Interviewer: A phenylalanine sits in a loop of this YdhG-like domain-containing protein, at a site it shares with other aromatic residues and several lysines. The binder is a nanobody, and numbering runs sequentially along each chain, with no antibody scheme.

The target is: MNPIQEYFYRIEEPDRSTLLFLRKKILESDQENITETFSFGLPFFKYKKKMLCYLYYSKKHKKHYVSFYHGDRLNHPELIQEGRKKFKILLINEEEDLPVQLILNLITEVKQFIKA

The starting nanobody is: QVQLVESGGGVVQPGRSLRLSCAASGFDDWDFVMGWYRQAPGKQRELVASIWSDERSTYYADSVKGRFTISRDNSKNTMYLQMNSLKPEDTAVYYCAKINLETLRDPDNVWGQGTQVTVSS

Predicted complex (target, then binder):
């Protein structure tokens, strides 16, 4: 089992299916320029080989989240910075529909700050 | 400006323990990862262990699993590597690093100066 598959396998349902769906949507949104790497125990998404975002779990909030690089330049009210300098996170609320379009829109904003 | 200073290296007999410390200053990032790397003579620098700022996600190279433990004390801005059951193969210069999350490339990390660990009979 490759490290990325193992990472998601260890997540309990329903979060595993939710995060796998989000992973699929992120990769499909730009098959040419978005790649996935596994580093330091996590999968990371890169745009043209530069940091874009990653998926992780917040022990403090007891929720999974998406962390966006250049988050300091993003101004969406649901994004949380909490002392982070370059990243902001979006918590995934299990009681609501997964906000895929919002996440993809934020990714598009981050891409504008990444030099080609 | 980020600065990293390692300490705790030395010469020890096989089977003994050492604890390395990495004092960090100059960063206020909450979402970052630090690591211990080592470089043996004639070899490439390799990641030994890493830990995220939330102290939850850790990684260990297979060669050290079960013997080494990485930890950090965020109140003292210090990272530790507890090295138990040391073997001659663990002989290396050990470096602490702040991982560059922007590139994930080792040369872009912030590196300490290194501390020598020698395990010999």
């Amino acid at each position: 089992m490759n490290p990325i598959q193992e990472y998601f396998y260890r997540i309990e349902e329903p979060d595993r299916s939710t995060l796998l769906f989000l992973r699929k949507k992120i990769l499909e949104s730009d098959q040419e320029n978005i790649t996935e790497t596994f580093s330091f125990g996590l999968p990371f998404f890169k745009y043209k080989k530069k940091m874009l975002c990653y998926l992780y779990y917040s022990k403090k909030h007891k929720k999974h989240y998406v962390s966006f690089y250049h988050g300091d330049r993003l101004n969406h009210p649901e994004l949380i910075q909490e002392g982070r300098k370059k990243f902001k996170i979006l918590l995934i609320n299990e009681e609501e529909d997964l906000p895929v379009q919002l996440i993809l829109n934020l990714i598009t904003e981050v891409k504008q700050f990444i030099k080609a | 400006q980020v600065q990293l200073v390692e300490s705790g290296g030395g010469v020890v007999q096989p089977g003994r323990s050492l604890r390395l410390s990495c004092a960090a200053s100059g960063f206020d990032d909450w979402d970052f990862v630090m690591g211990w790397y080592r470089q043996a003579p004639g070899k490439q620098r390799e990641l030994v262990a890493s830990i995220w700022s939330d102290e939850r996600s850790t990684y260990y190279a297979d060669s050290v699993k079960g013997r080494f433990t990485i930890s950090r004390d965020n109140s003292k801005n210090t990272m530790y590597l507890q090295m138990n059951s040391l073997k001659p193969e663990d002989t290396a210069v050990y470096y602490c690093a702040k991982i560059n999350l922007e590139t994930l490339r080792d040369p872009d990390n912030v590196w300490g100066q290194g501390t020598q660990v020698t395990v010999s009979s």

How do they meet?

Designer: Every structure and outcome here is computed, so statements about binding describe a modelled interface that no experiment has confirmed. That phenylalanine, target F40, touches the binder's L47, I99 and L104. Binder W52 lies against target L42, F44 and Y54, while aspartates in the binder's CDR1 loop meet target R84 and K85.

Interviewer: What does D29E do in CDR1?

Designer: Predicted affinity stays about level. The aspartate rests against target K85, whereas the longer glutamate finds no lasting partner, so that contact seems dispensable. The starting sequence remains the working design.

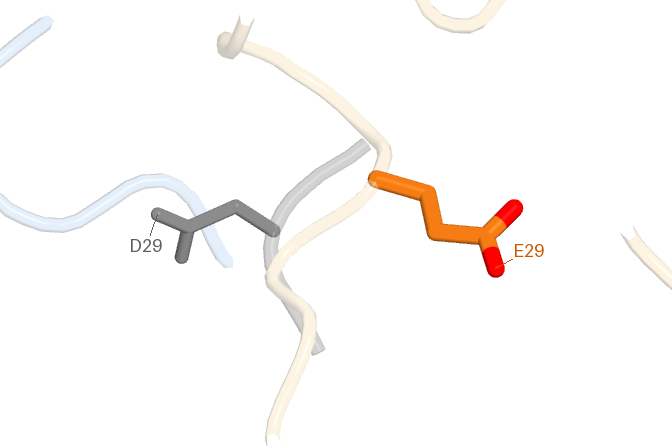
D29E is shown with the old binder laid onto the new pose, the old side chain gray and the new one orange; target residues, blue in close-ups, are too distant to draw. The close-ups each come from a single predicted structure, whose polar contacts are dashed; a bond that most other predictions lack is treated as absent in the text.

Interviewer: And E102M, in CDR3?

Designer: There is little change in predicted affinity. Glutamate hydrogen-bonds to target Y69 and, backbone to backbone, to M51. Methionine loses those bonds but touches target Y69 and K86, which may compensate. E102 stays.

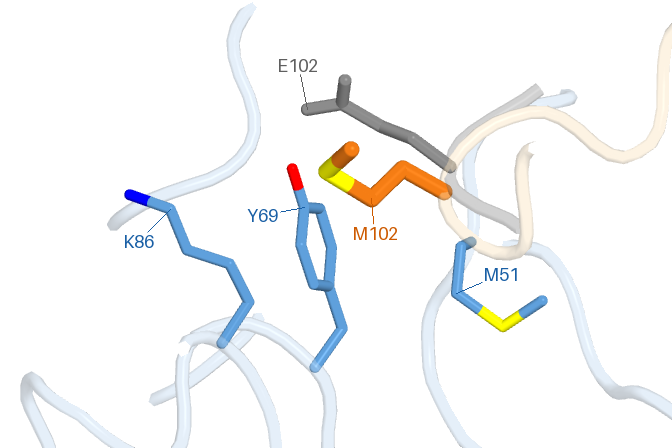
E102M is shown with target M51, Y69 and K86.

Interviewer: How does W30R fare in CDR1?

Designer: It leaves predicted affinity much the same and is not kept. Tryptophan only grazes target E82 and R84. Arginine lies against target E82 but also approaches the positive K60, so attraction and repulsion may cancel.

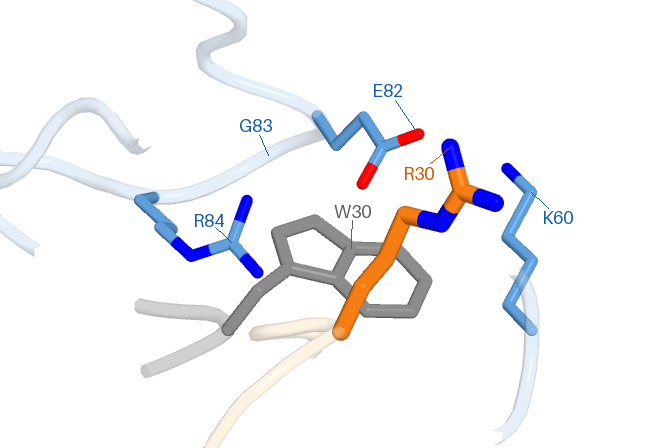
W30R appears beside target K60, E82, G83 and R84.

Interviewer: What about W30D+V33L, both in CDR1?

Designer: Predicted affinity increases, and this candidate becomes the working design. D30 settles against target G83, and L33 rests on target F40, which the shorter valine hardly reaches. Binder W52 meanwhile loses its hydrogen bond to the F40 backbone and its contact with target F44. Better coverage of the F40 ring is a plausible cause, but neither mutation can be credited alone.

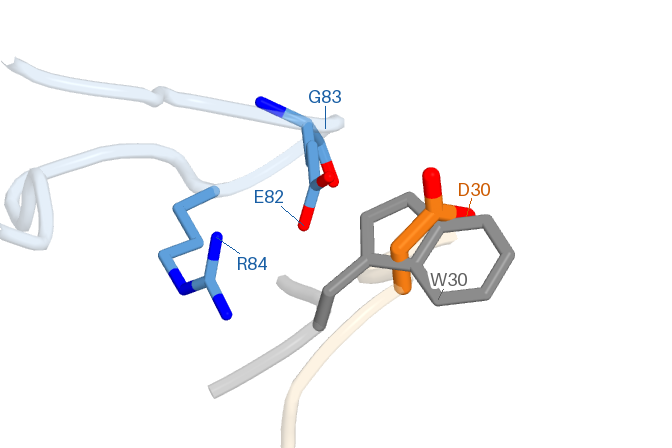
W30D is drawn with target E82, G83 and R84.

Interviewer: What follows from L101T in CDR3?

Designer: A large decrease in predicted affinity. Leucine sits against target F44 and F87, and with threonine the nanobody has no reliable placement. Those rings probably need a larger, greasier partner, so L101 stays.

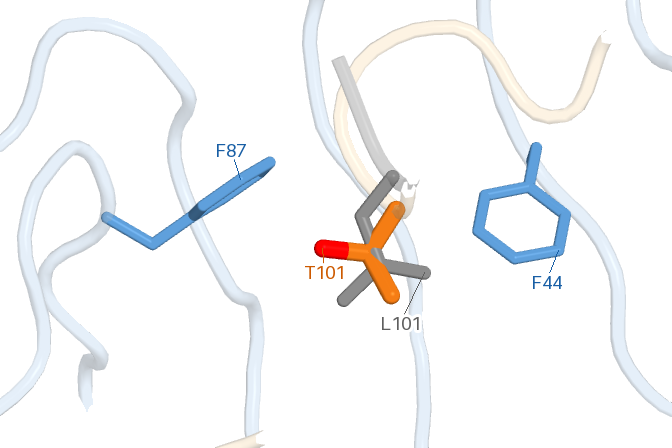
L101T is laid onto the earlier design's pose, beside target F44 and F87.

Interviewer: Back in CDR1, what does L33Y do?

Designer: Predicted affinity decreases sharply. Leucine contacts target F40, while the tyrosine candidate cannot be positioned with confidence. Its bulky ring and hydroxyl may not fit a space that accepts valine or leucine. L33 is retained.

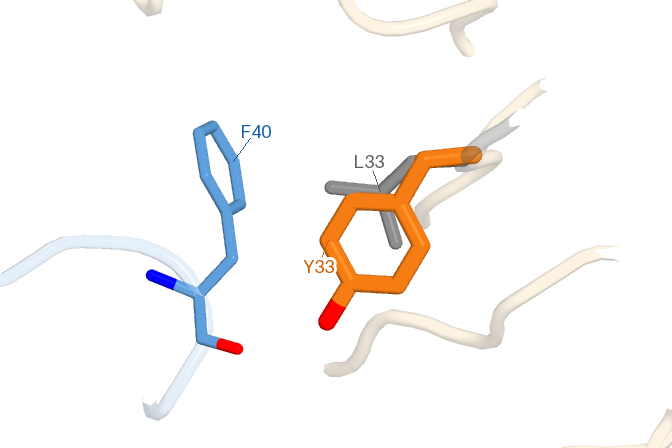
L33Y is overlaid on the earlier design's pose, with target F40.

Interviewer: And P107S, in CDR3?

Designer: This mutation increases predicted affinity and joins the working design. Neither proline nor serine holds a steady contact with the target, although binder D28 now leans on target K85. Removing proline's backbone constraint might let the loop relax, but the contacts don't really explain the gain.

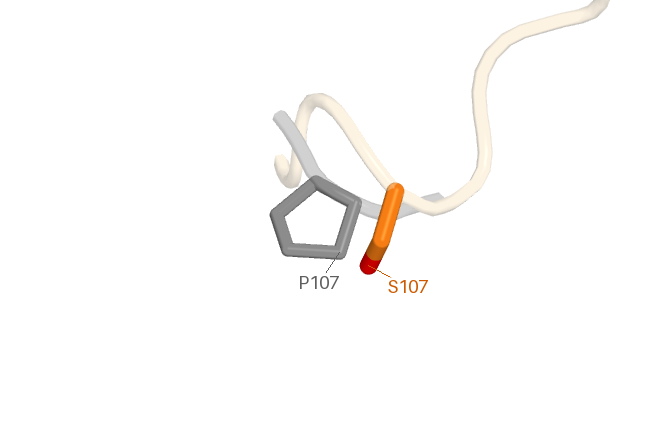
P107S is shown with no target residue near enough to draw.

Interviewer: What happens with D29F in CDR1?

Designer: Predicted affinity decreases steeply, so D29 stays. The aspartate touches target K85, and phenylalanine leaves the binding arrangement uncertain. Since glutamate loses the same contact harmlessly, aromatic bulk or the missing negative charge is the likelier cause.

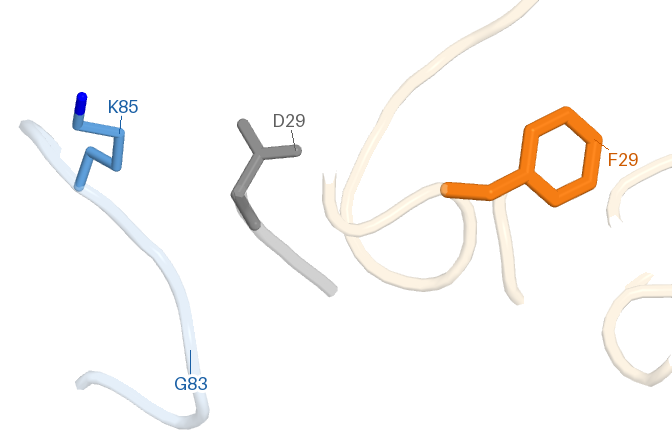
D29F is laid onto the earlier design's pose, near target G83 and K85.

Interviewer: How about D29Y+W52Y, spanning CDR1 and CDR2?

Designer: The pair greatly decreases predicted affinity and is dropped. In the working design, D29 meets target K85 and W52 covers target L42, Y54 and Y56; the candidate has no dependable pose. An aromatic at 29 could be enough to cause this, as D29F suggests, so the effect of W52Y is unknown.

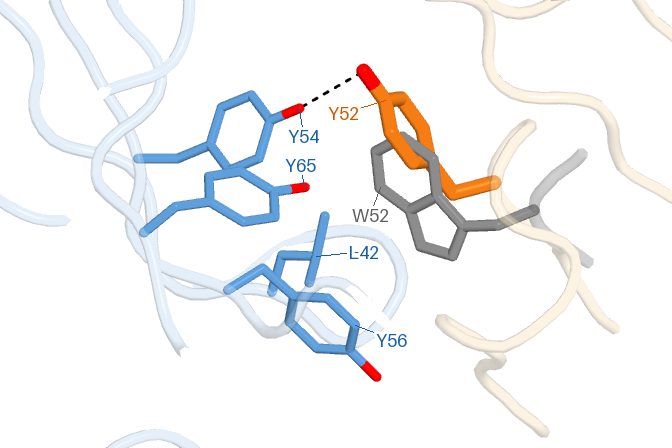
W52Y appears among target L42, Y54, Y56 and Y65.

Interviewer: What does S57R do in CDR2?

Designer: Predicted affinity decreases by a wide margin. Arginine keeps serine's contact with target Y56 and adds a hydrogen bond to Y65, but binder R56 loses its backbone bond to target K59. Another long, positive side chain may be unwelcome near that lysine-bearing loop, though the contacts hardly account for so large a loss. S57 stays.

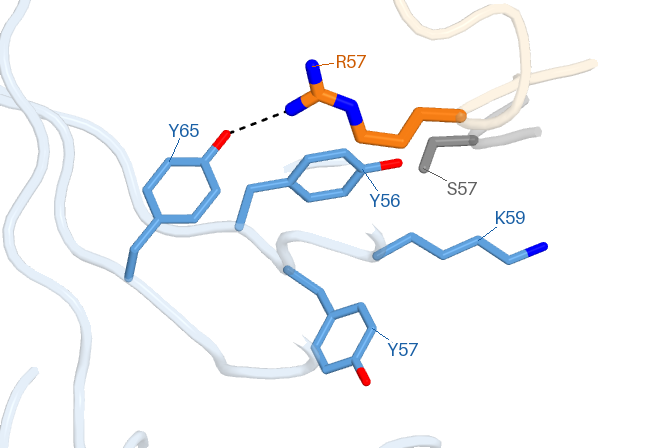
S57R is drawn with target Y56, Y57, K59 and Y65.

Interviewer: And I99L, in CDR3?

Designer: Predicted affinity increases, and the mutation is carried forward. Isoleucine touches only target F40, while leucine, branching farther from the backbone, also reaches S39 and F44. The pose shifts too: binder D28 and D31 give up salt bridges to target K85 and R84, respectively, and D31 bonds to the K85 backbone. Fuller nonpolar packing may outweigh the lost charge pairs.

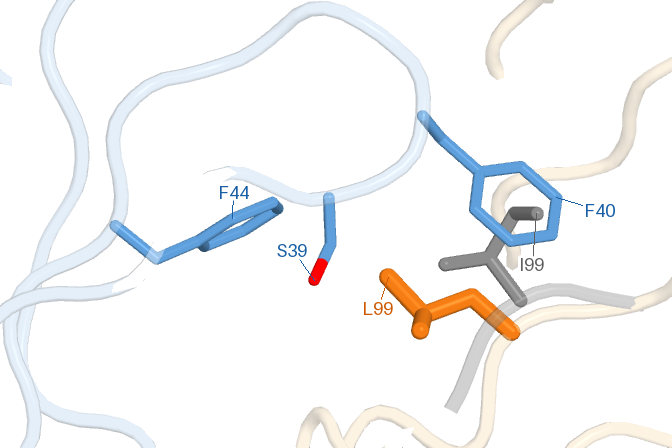
I99L is shown with the old binder laid onto the new pose, beside target S39, F40 and F44.

Interviewer: What comes of D31E in CDR1?

Designer: A decrease in predicted affinity. Aspartate hydrogen-bonds to the backbone of target K85 and K86, whereas glutamate keeps the K85 bond, loses the other and touches R84. With the charge unchanged, the shorter reach seems to suit this loop. D31 remains.

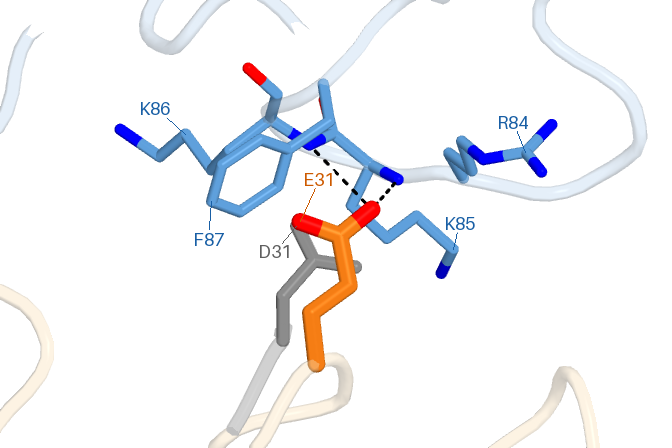
D31E appears with target R84, K85, K86 and F87.

Interviewer: How does L104R fare in CDR3?

Designer: It brings a large decrease in predicted affinity and is set aside. Leucine nestles among target T37, F44, K46 and M51, and no trustworthy pose emerges with arginine. A long, charged side chain is probably costly in a largely nonpolar spot bordered by lysine.

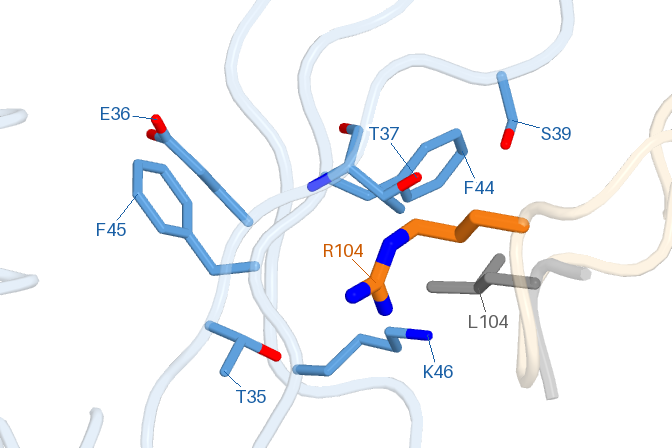
L104R is laid onto the earlier design's pose, with target residues including T37, S39, F44 and K46.

Interviewer: What about R56G in CDR2?

Designer: Predicted affinity increases, so G56 enters the working design. Arginine forms a salt bridge with target E82 but sits close to the like-charged K60. Glycine has no stable contact itself, yet binder W52 gains a hydrogen bond to target Y54, binder D54 a salt bridge to R84, and binder E55 a hydrogen bond to S58. Some contact with target L42 and Y56 is lost. Less repulsion or more backbone freedom may let the loop resettle.

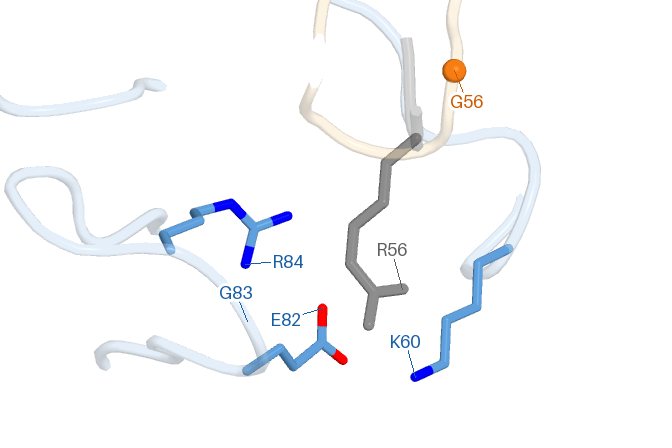
R56G is drawn with target K60, E82, G83 and R84.

Interviewer: And E55G, next door?

Designer: Here predicted affinity decreases heavily. Glutamate hydrogen-bonds to target S58 and the backbone of K59 and K60, and glycine replaces none of that. Binder D54 also loses its salt bridge with target R84. E55 appears to anchor the loop, and it stays.

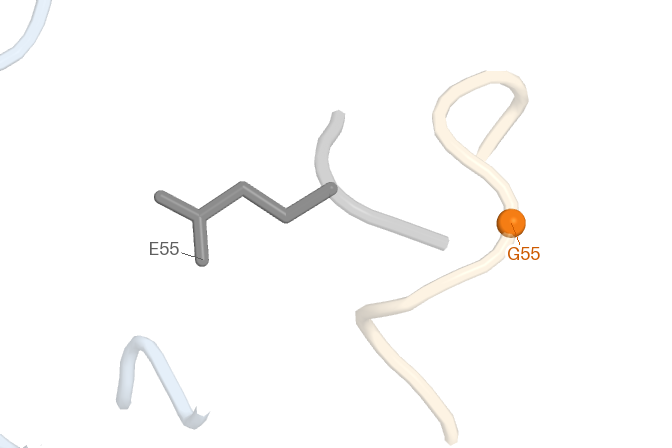
E55G is shown with the old binder laid onto the new pose and no target residue close enough to draw.

Interviewer: What does L99I do in CDR3 at this point?

Designer: Restoring isoleucine decreases predicted affinity. Contact shrinks from target S39, F40 and F44 to F40 alone, and the pose shifts. Binder D28 regains its salt bridge to target K85, but D31 loses its bonds to the target backbone. This supports the idea that side-chain shape at 99 steers the pose, and L99 is kept.

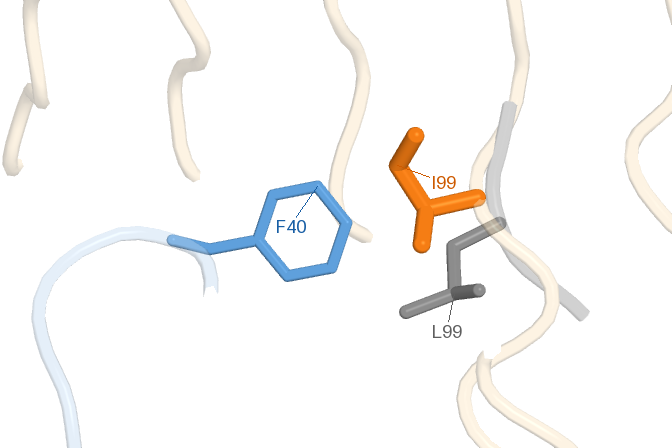
L99I is shown with the old binder laid onto the new pose, beside target F40.

Interviewer: And L33I, in CDR1?

Designer: Predicted affinity is essentially unchanged. Both side chains touch target F40 and F44, while binder W52 trades some contacts for others. Branching seems to matter less here than at 99, and L33 stays.

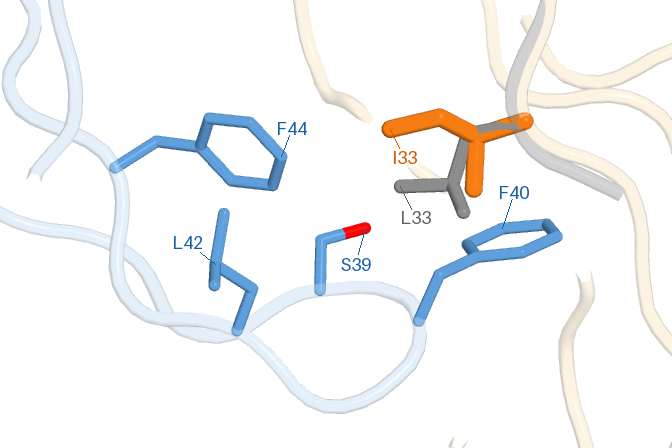
L33I appears with target S39, F40, L42 and F44.

Interviewer: Which design comes out best overall?

Designer: The one carrying W30D+V33L+R56G+I99L+P107S. Its predicted affinity is far above that of the start, and its interface is modelled with confidence.

Its sequence is: QVQLVESGGGVVQPGRSLRLSCAASGFDDDDFLMGWYRQAPGKQRELVASIWSDEGSTYYADSVKGRFTISRDNSKNTMYLQMNSLKPEDTAVYYCAKLNLETLRDSDNVWGQGTQVTVSS

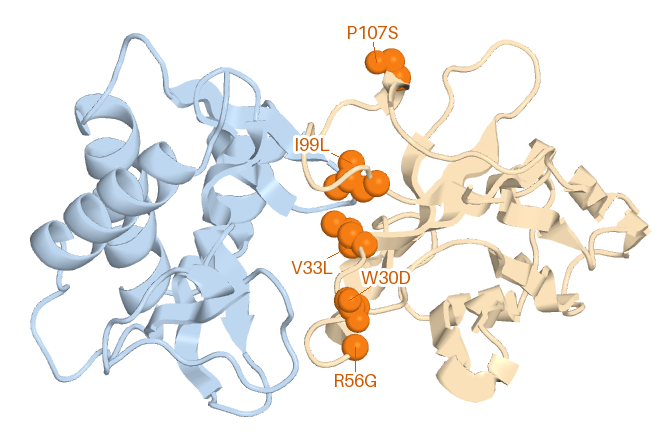
The whole final complex is shown with the target pale blue, the binder pale orange and the side chains that differ from the start as orange spheres.

Interviewer: So what does this target want from a binder?

Designer: The predictions favor aliphatic side chains against target F40, F44 and F87: leucine at binder positions 99, 101 and 104, and leucine or isoleucine at 33. Around that core they favor acids that hydrogen-bond to the backbone of the target's lysine-bearing loops, with aspartate at binder 31 and glutamate at 55. They also prefer glycine to arginine at 56 and, for unclear reasons, serine to proline at 107. Binder W52 covers target Y54 and F87, though no candidate isolates its contribution.

They accept either acid at binder 29, and positions 30 and 102 tolerate some change. They weigh against aromatics at 29, tyrosine at 33, a longer acid at 31, glycine at 55, isoleucine at 99, threonine at 101, and arginine at 57 or 104.